A phenylalanine in a surface loop marks this site on the divalent cation tolerance protein from Parvularculaceae. Around it lie charged and polar helical residues and a glycine-rich tail.

The target sequence is: MTSIIFLYATAPDFETARKIAAALVEKKFAACVNILGGSTSIYRWRGAVETAEEITFIVKTHEGAASSARDLILRLHPYETPCVAALRVDPGASNAAFLDWIRAESGGAPGP

The starting binder, a nanobody, is: EVQLVESGGGLVQAGGSLRLSCVASGITIKDDPNAWYRQPPGNERDWVATIFEESTHYADSVKGRFTVSRDNAKNTLYLQMNSLEPEDTATYYCWDNDNQIWGQGTLVTVSS

This is the structural model for those sequences.
Amino acid sequence: MTSIIFLYATAPDFETARKIAAALVEKKFAACVNILGGSTSIYRWRGAVETAEEITFIVKTHEGAASSARDLILRLHPYETPCVAALRVDPGASNAAFLDWIRAESGGAPGP
Amino acid sequence: EVQLVESGGGLVQAGGSLRLSCVASGITIKDDPNAWYRQPPGNERDWVATIFEESTHYADSVKGRFTVSRDNAKNTLYLQMNSLEPEDTATYYCWDNDNQIWGQGTLVTVSS
């Protein structure tokens, strides 16, 4: 059974996140995208600690579409090294019907 | 009449190789995400490999052994399968994401 993947990602602003989310759902690379409220990022970059305000979004997909989803995010993202990280969803601890819905709505993954 | 037609399946001994073809008719696949899936006997259809904009991605179980490619002039998707194992026995299906269509499948049987 195809594994469910959530992509954890950030964008510099809501409009960027919204544009990326719309493209992902339209291409059927994801079943949905949750755009969360703002986040404060504290990070080290080129030897300095920096702070930025960002928008976190979560892409709900499966392993057959996840790499295509990542590639689309990278293409539309204004940063050269954007945060896009894949998280495997545990099927045994999850609502199976919800995982099946993700498979059905993210093209190329037949349900159980 | 839009269709994908797989061919190249058959019986092969473990350690052998096969090349599968998927010919598209009524659509042009060159800009689409295309994928191979497989359905082992008595099991669900699992993702194998994806090609999108010259990038290729593989399930862990086939990395290093399988290669997906596309010939845009022939409107054809390929799967080169090397070092085949009995666990690779399945019906192999091609998939076109933009048109949301499957092929009819081609059976690959890998004997010990």
């Amino acid at each position: 059974m195809t594994s469910i993947i959530f992509l954890y990602a950030t964008a510099p602003d809501f409009e960027t996140a919204r544009k990326i989310a719309a493209a992902l759902v339209e291409k059927k690379f994801a079943a949905c995208v949750n755009i969360l409220g703002g986040s404060t990022s504290i990070y080290r970059w080129r030897g300095a600690v920096e702070t930025a305000e960002e928008i976190t979004f979560i892409v709900k997909t499966h392993e057959g579409a996840a790499s295509s989803a990542r590639d689309l995010i990278l293409r539309l993202h204004p940063y050269e090294t954007p945060c896009v990280a894949a998280l495997r969803v545990d099927p045994g601890a999850s609502n199976a019907a919800f995982l099946d819905w993700i498979r059905a709505e993210s093209g190329g993954a037949p349900g159980p | 009449e839009v269709q994908l037609v797989e061919s190249g399946g058959g019986l092969v001994q473990a350690g052998g190789s096969l090349r599968l073809s998927c010919v598209a008719s009524g659509i042009t696949i060159k800009d689409d995400p295309n994928a191979w899936y497989r359905q082992p006997p008595g099991n669900e259809r699992d993702w194998v490999a994806t090609i999108f904009e010259e990038s290729t991605h593989y399930a862990d179980s086939v990395k290093g052994r399988f290669t997906v490619s596309r010939d845009n002039a022939k409107n054809t998707l390929y799967l080169q399968m090397n070092s085949l194992e009995p666990e690779d026995t399945a019906t192999y299906y091609c998939w076109d994401n933009d048109n949301q269509i499957w092929g009819q499948g081609t059976l690959v049987t890998v004997s010990s």

Both chains are numbered sequentially, without an antibody numbering scheme. All structures and outcomes here are model predictions, and none is measured. Each mutant is built on the running best, initially the starting nanobody, and compared with it.

The first mutant, F52N, replaces a CDR2 ring that rests against the target's Phe29 and Ser68. Under F52N, the interface is predicted to become weaker. The mutant has no reliable placement; perhaps the amide loses the ring's contact without finding a polar partner.

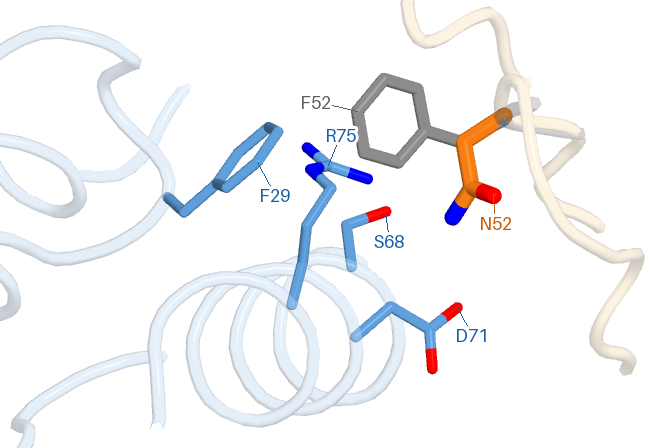
F52N, overlaid on the earlier pose near target Phe29 and Ser68, with the old side chain gray, the new one orange and target residues blue. Throughout, dashed lines are the polar contacts of just the one model drawn; the discussion ignores those that don't recur across predictions.

T50I/N97K changes Thr50 in CDR2 and Asn97 in CDR3, which hydrogen-bond to the target backbone at Gly64 and Lys27, respectively. Due to this pair, the modelled interaction is severely undermined. No dependable pose emerges, and either mutation could be responsible.

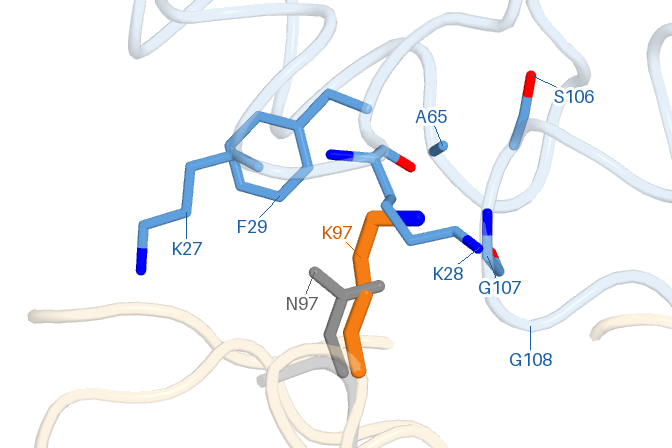
N97K, overlaid on the earlier pose near target Lys27, Lys28 and Phe29.

F52L exchanges the ring beside the target's Phe29 and Ser68 for a branched aliphatic group. Applied to the running best, it is predicted to disfavor binding strongly. The complex is too uncertain to interpret, but hydrophobicity alone seems insufficient here.

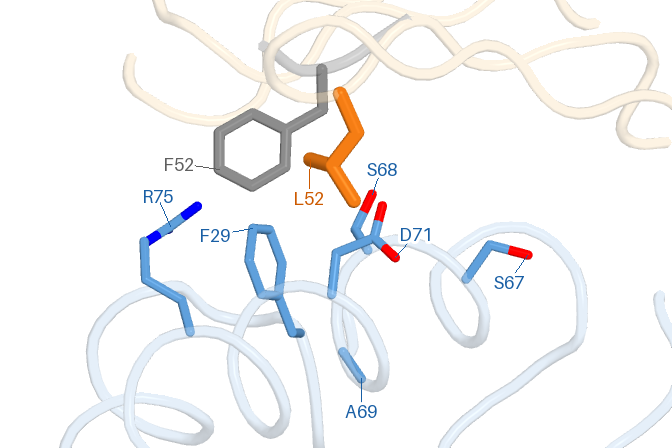
F52L, overlaid on the earlier pose near target Phe29, Ser68 and Asp71.

F52S substitutes a small hydroxyl-bearing side chain for the same ring. Under F52S, the computed interface becomes stronger, and the mutation is carried forward. Ser52 hydrogen-bonds to the target's Asp71, while the binder's Pro33, Glu54 and Ser55 gain contacts with target Ser68, Asp71 and Arg70, respectively. Serine may let CDR2 settle against the helix in a way that asparagine and leucine do not.

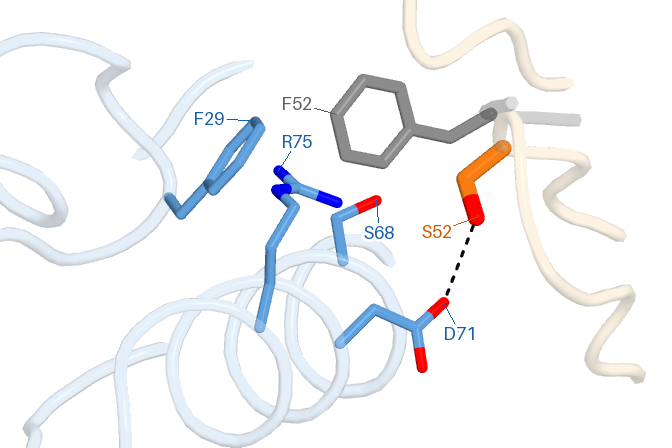
F52S, with target Phe29, Ser68, Asp71 and Arg75.

T50V alters the threonine bonded to the target's Gly64 backbone. Due to T50V, the predicted interaction is badly undermined, and no pose can be trusted. Valine has nearly the shape of threonine, which suggests that the hydroxyl is what matters.

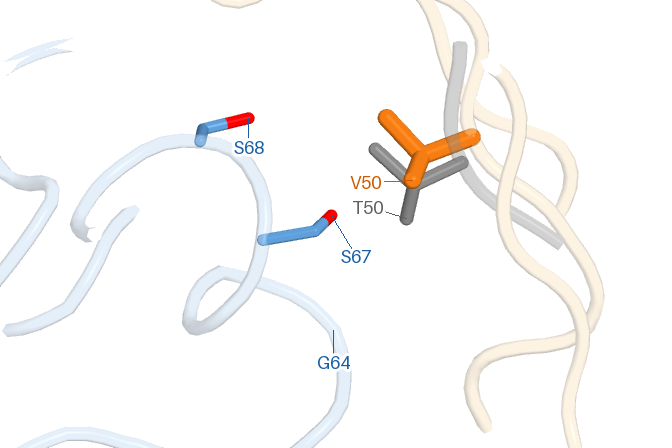
T50V, with target Gly64, Ser67 and Ser68.

P33L replaces a CDR1 proline lying against the target's Phe29 and Ser68. The model indicates that it greatly disfavors binding. Leu33 touches target Phe29 and Ala65, but the binder's Tyr37 loses its hold on target Gly108, and binder Glu44 leaves target Pro112. The branched side chain may disturb how the framework meets the tail.

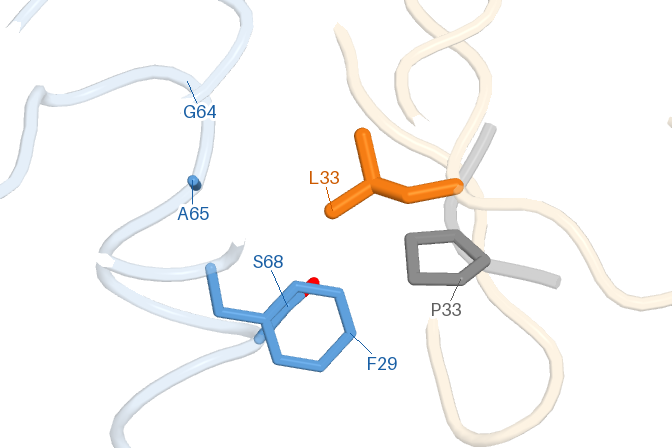
P33L, with target Phe29, Gly64, Ala65 and Ser68.

T50R puts a long, positive side chain in place of the threonine that bonds to target Gly64. Under T50R, the interface is expected to become much weaker. The model finds no convincing arrangement; arginine can donate hydrogen bonds but is probably too long for this one.

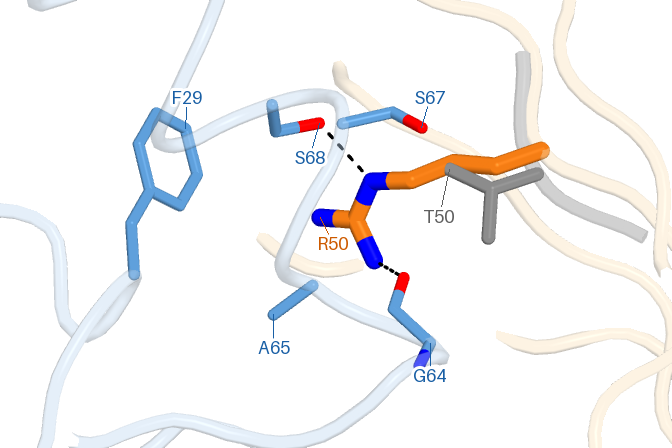
T50R, with target Phe29, Gly64 and Ser68.

E54D/D98E shortens one acid and lengthens another. The binder's Glu54 forms a salt bridge with target Arg75 while lying against the like-charged Asp71, and its Asp98 pairs with target Lys27. Due to these mutations, the computed interaction is undermined. Glu98 keeps its salt bridge, whereas Asp54 loses Arg75 and only grazes Asp71. Shorter reach is a plausible cause, although framework contacts with the tail also recede and neither mutation is tested alone.

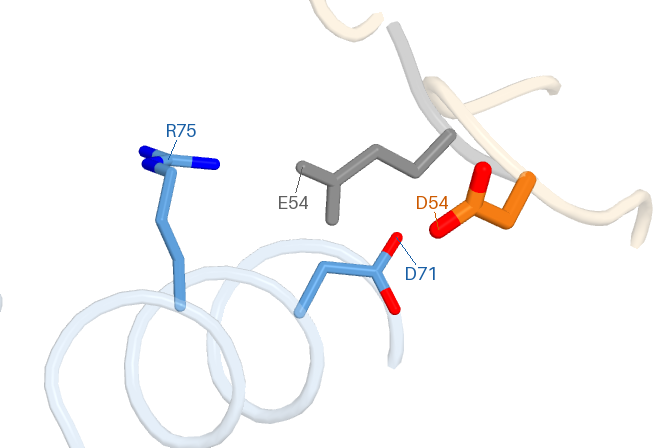
E54D, with target Asp71 and Arg75.

S55G removes a CDR2 hydroxyl that hydrogen-bonds to the target's Arg70 and Asp71. Applied to the running best, it is predicted to disfavor binding. Gly55 makes no lasting contact and the nanobody shifts, gaining a salt bridge from its Glu53 to target Lys27 but losing the bond from its Tyr37 to target Gly108. Ser55 apparently helps position this version of the loop.

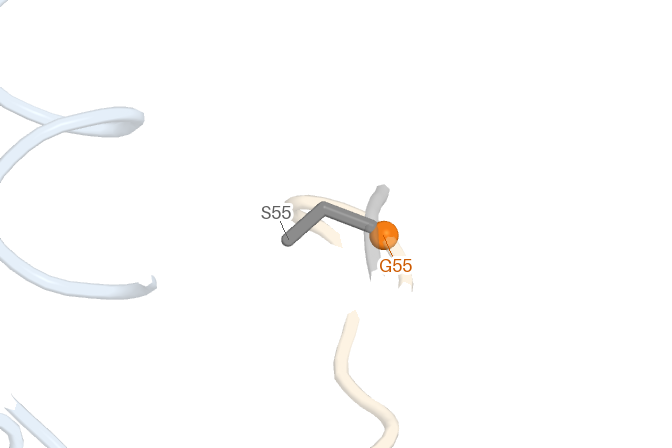
S55G, with the old binder overlaid on the new pose and no target residue close enough to draw.

T50D introduces a carboxylate where threonine meets the target's Gly64 backbone. Under T50D, the modelled interface becomes far weaker. Its geometry is unresolved, but a charged aspartate cannot donate a hydrogen bond as a hydroxyl can, and may be costly to bury.

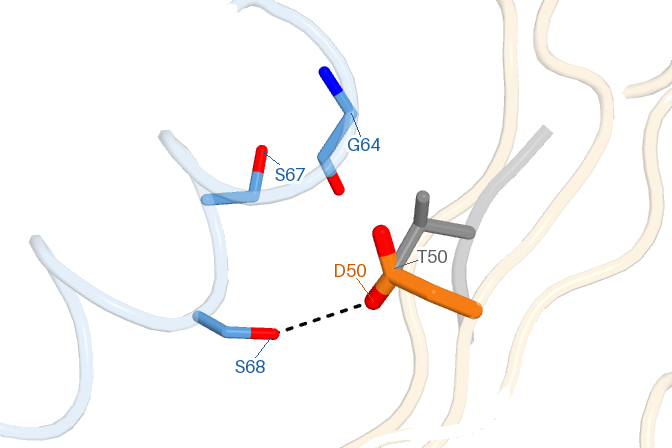
T50D, with target Gly64, Ser67 and Ser68.

P33R replaces the proline beside target Phe29 and Ser68 with a flexible, charged residue. Due to P33R, the predicted interaction is reinforced, and this mutant becomes the running best. Arg33 keeps both contacts, adds target Ala65 and hydrogen-bonds to the backbone of target Gly64 and Gly107. The binder's Asp32 now pairs with target Lys27, while binder Asp98 loses that bridge. Arginine probably suits the site because, unlike leucine, it ends in donors that can reach backbone carbonyls.

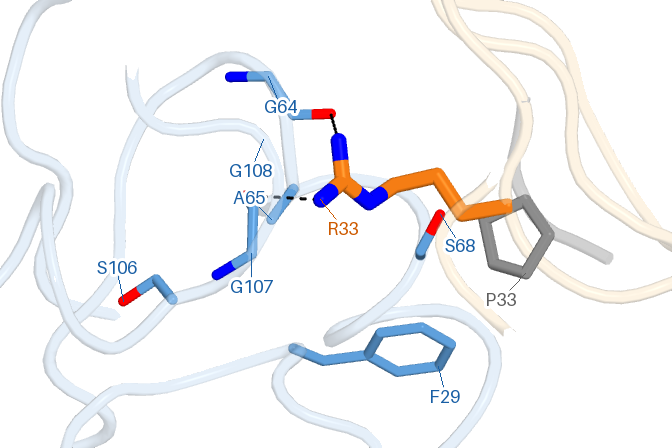
P33R, with target Phe29, Gly64, Ala65, Ser68 and Gly107.

D32Y changes the CDR1 aspartate that bridges to the target's Lys27 and touches Phe29. It is predicted to disfavor binding heavily. No credible pose remains, so lost charge pairing and added bulk are both possible explanations.

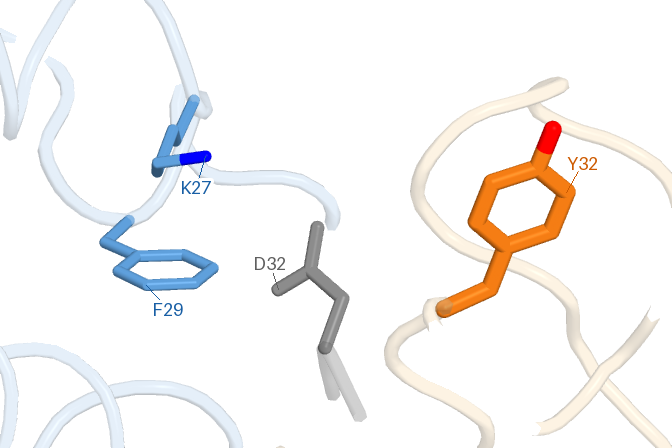
D32Y, with target Lys27 and Phe29.

S52W/E54A replaces the serine bonded to target Asp71 and the glutamate lying between target Asp71 and Arg75. Under this pair, the interface is predicted to become stronger, and both mutations are carried forward. Trp52 spreads across the target's Lys27, Phe29, Ser68, Asp71, Leu72 and Arg75, while Ala54 makes no persistent contact. The binder's Arg33 and Asn97 gain bonds to the target's Lys28 backbone, and binder Asp32 disengages. The broad indole and relief of acid–acid repulsion may both contribute, but their effects cannot be separated.

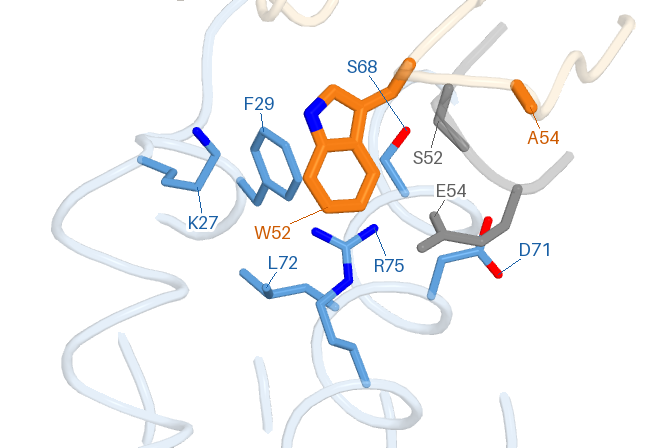
S52W/E54A, with target Lys27, Phe29, Ser68, Asp71, Leu72 and Arg75.

T50Q offers a neutral amide in place of the hydroxyl at the target's Gly64 backbone. Due to T50Q, the computed interaction is sharply undermined. Gln50 bonds to target Ser68 instead, and the binder's Arg33 and His57 lose bonds to target Lys28 and Ser67, respectively. The position appears to need short reach as well as polarity.

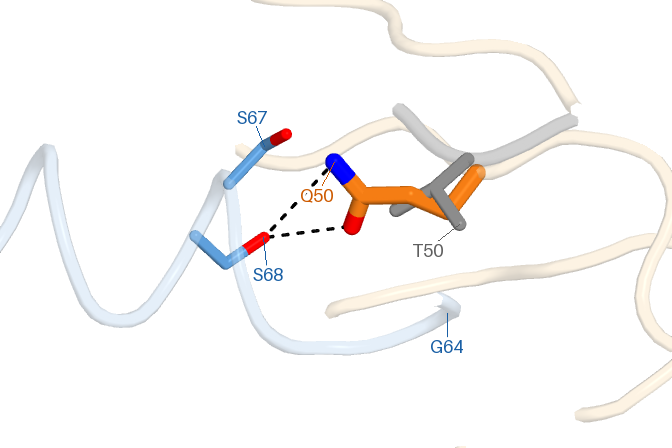
T50Q, with target Gly64, Ser67 and Ser68.

S55G is now made in the Trp52 background, where the binder's Ser55 bonds only to target Asp71. Applied to this running best, it is predicted to be roughly binding-neutral, and it is not retained. Gly55 again has no stable partner. Serine may matter less now that it lacks the bond to target Arg70 and Trp52 helps seat the loop.

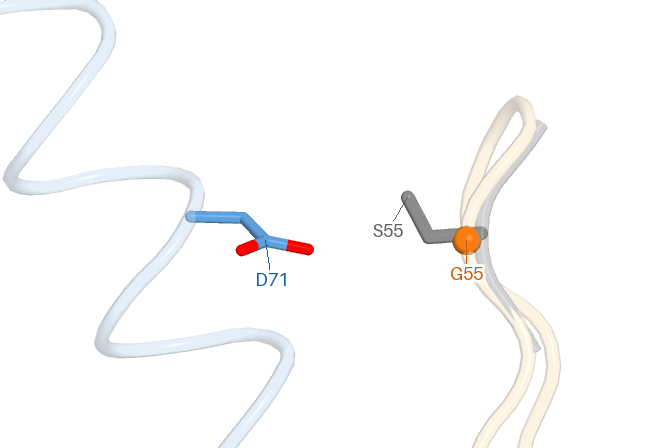
S55G, with target Asp71.

D98Y replaces a CDR3 aspartate that by now only brushes the target's Lys27. Under D98Y, the modelled interface becomes weaker. Tyr98 makes a backbone hydrogen bond with target Lys28, while the binder's Tyr37 loses packing against target Gly108. These small changes do not clearly explain the result.

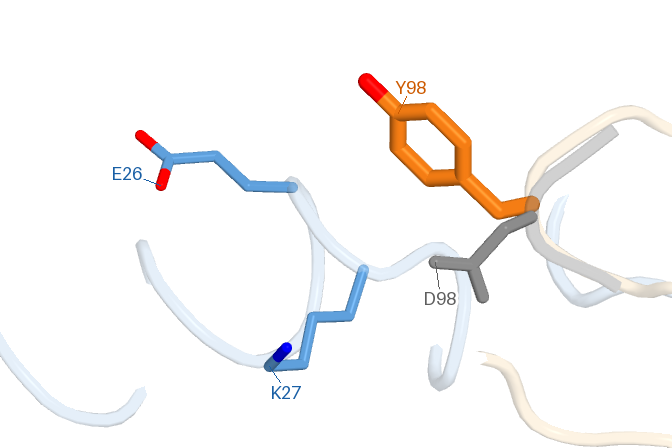
D98Y, with target Glu26 and Lys27.

N97P changes the asparagine bonded to the target backbone at Lys27 and Lys28. Due to N97P, the predicted interaction is greatly undermined. Pro97 touches target Gly107 but makes neither bond. Proline has no hydrogen-bond donor and restricts the backbone, either of which could unsettle CDR3.

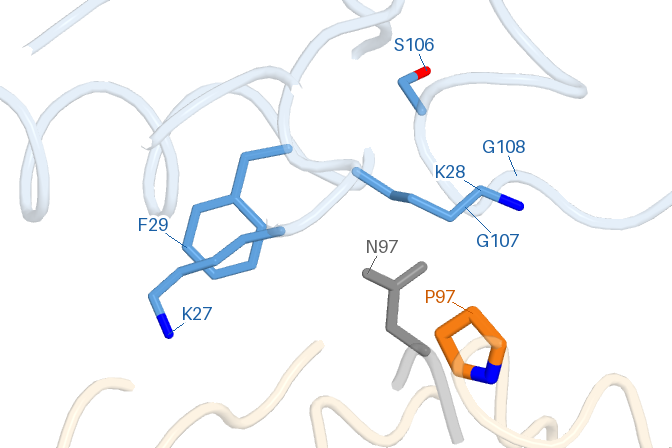
N97P, with target Lys27, Lys28, Phe29 and Gly107.

The best design overall carries P33R/S52W/E54A relative to the start. It is predicted to bind far better than the starting nanobody, and its interface is modelled with confidence.

Its sequence is: EVQLVESGGGLVQAGGSLRLSCVASGITIKDDRNAWYRQPPGNERDWVATIWEASTHYADSVKGRFTVSRDNAKNTLYLQMNSLEPEDTATYYCWDNDNQIWGQGTLVTVSS

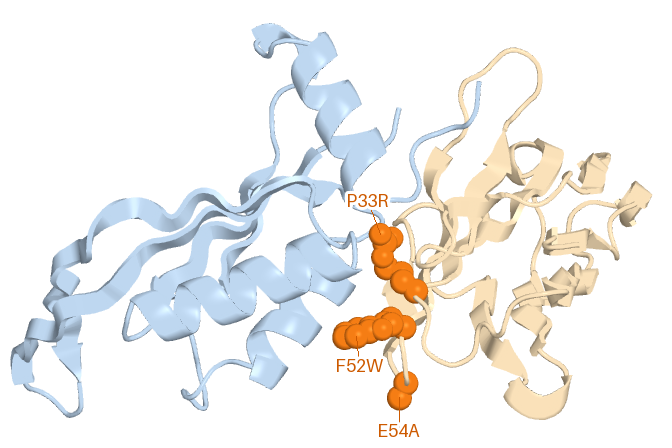
The final complex, with the target pale blue, the binder pale orange and the side chains changed by P33R/S52W/E54A as orange spheres.

The predictions favor a binder that surrounds the target's Phe29 and hydrogen-bonds to the nearby backbone. Binder position 50 wants the short, hydroxyl-bearing threonine facing target Gly64, and position 97 an asparagine facing the backbone of target Lys27 and Lys28. Position 33 favors arginine, whose long chain lies against target Phe29 while it bonds, in the final model, to the backbone of target Lys28 and Ser106. Position 52 favors a broad tryptophan between that phenylalanine and the neighboring helix, together with alanine at 54; serine is a polar alternative at 52.

Around this core, the binder's Glu53, Ser55 and His57 meet target Arg75, Asp71 and Ser67, respectively, and its Tyr37, Trp95 and Trp102 cover the glycine-rich tail. The predictions argue against hydrophobic, charged or longer replacements for binder Thr50, leucine at 33 or 52, asparagine at 52, tyrosine at 32 or 98, and proline at 97. They also suggest preserving the contact between binder Tyr37 and target Gly108, which erodes in several mutants predicted to bind less well.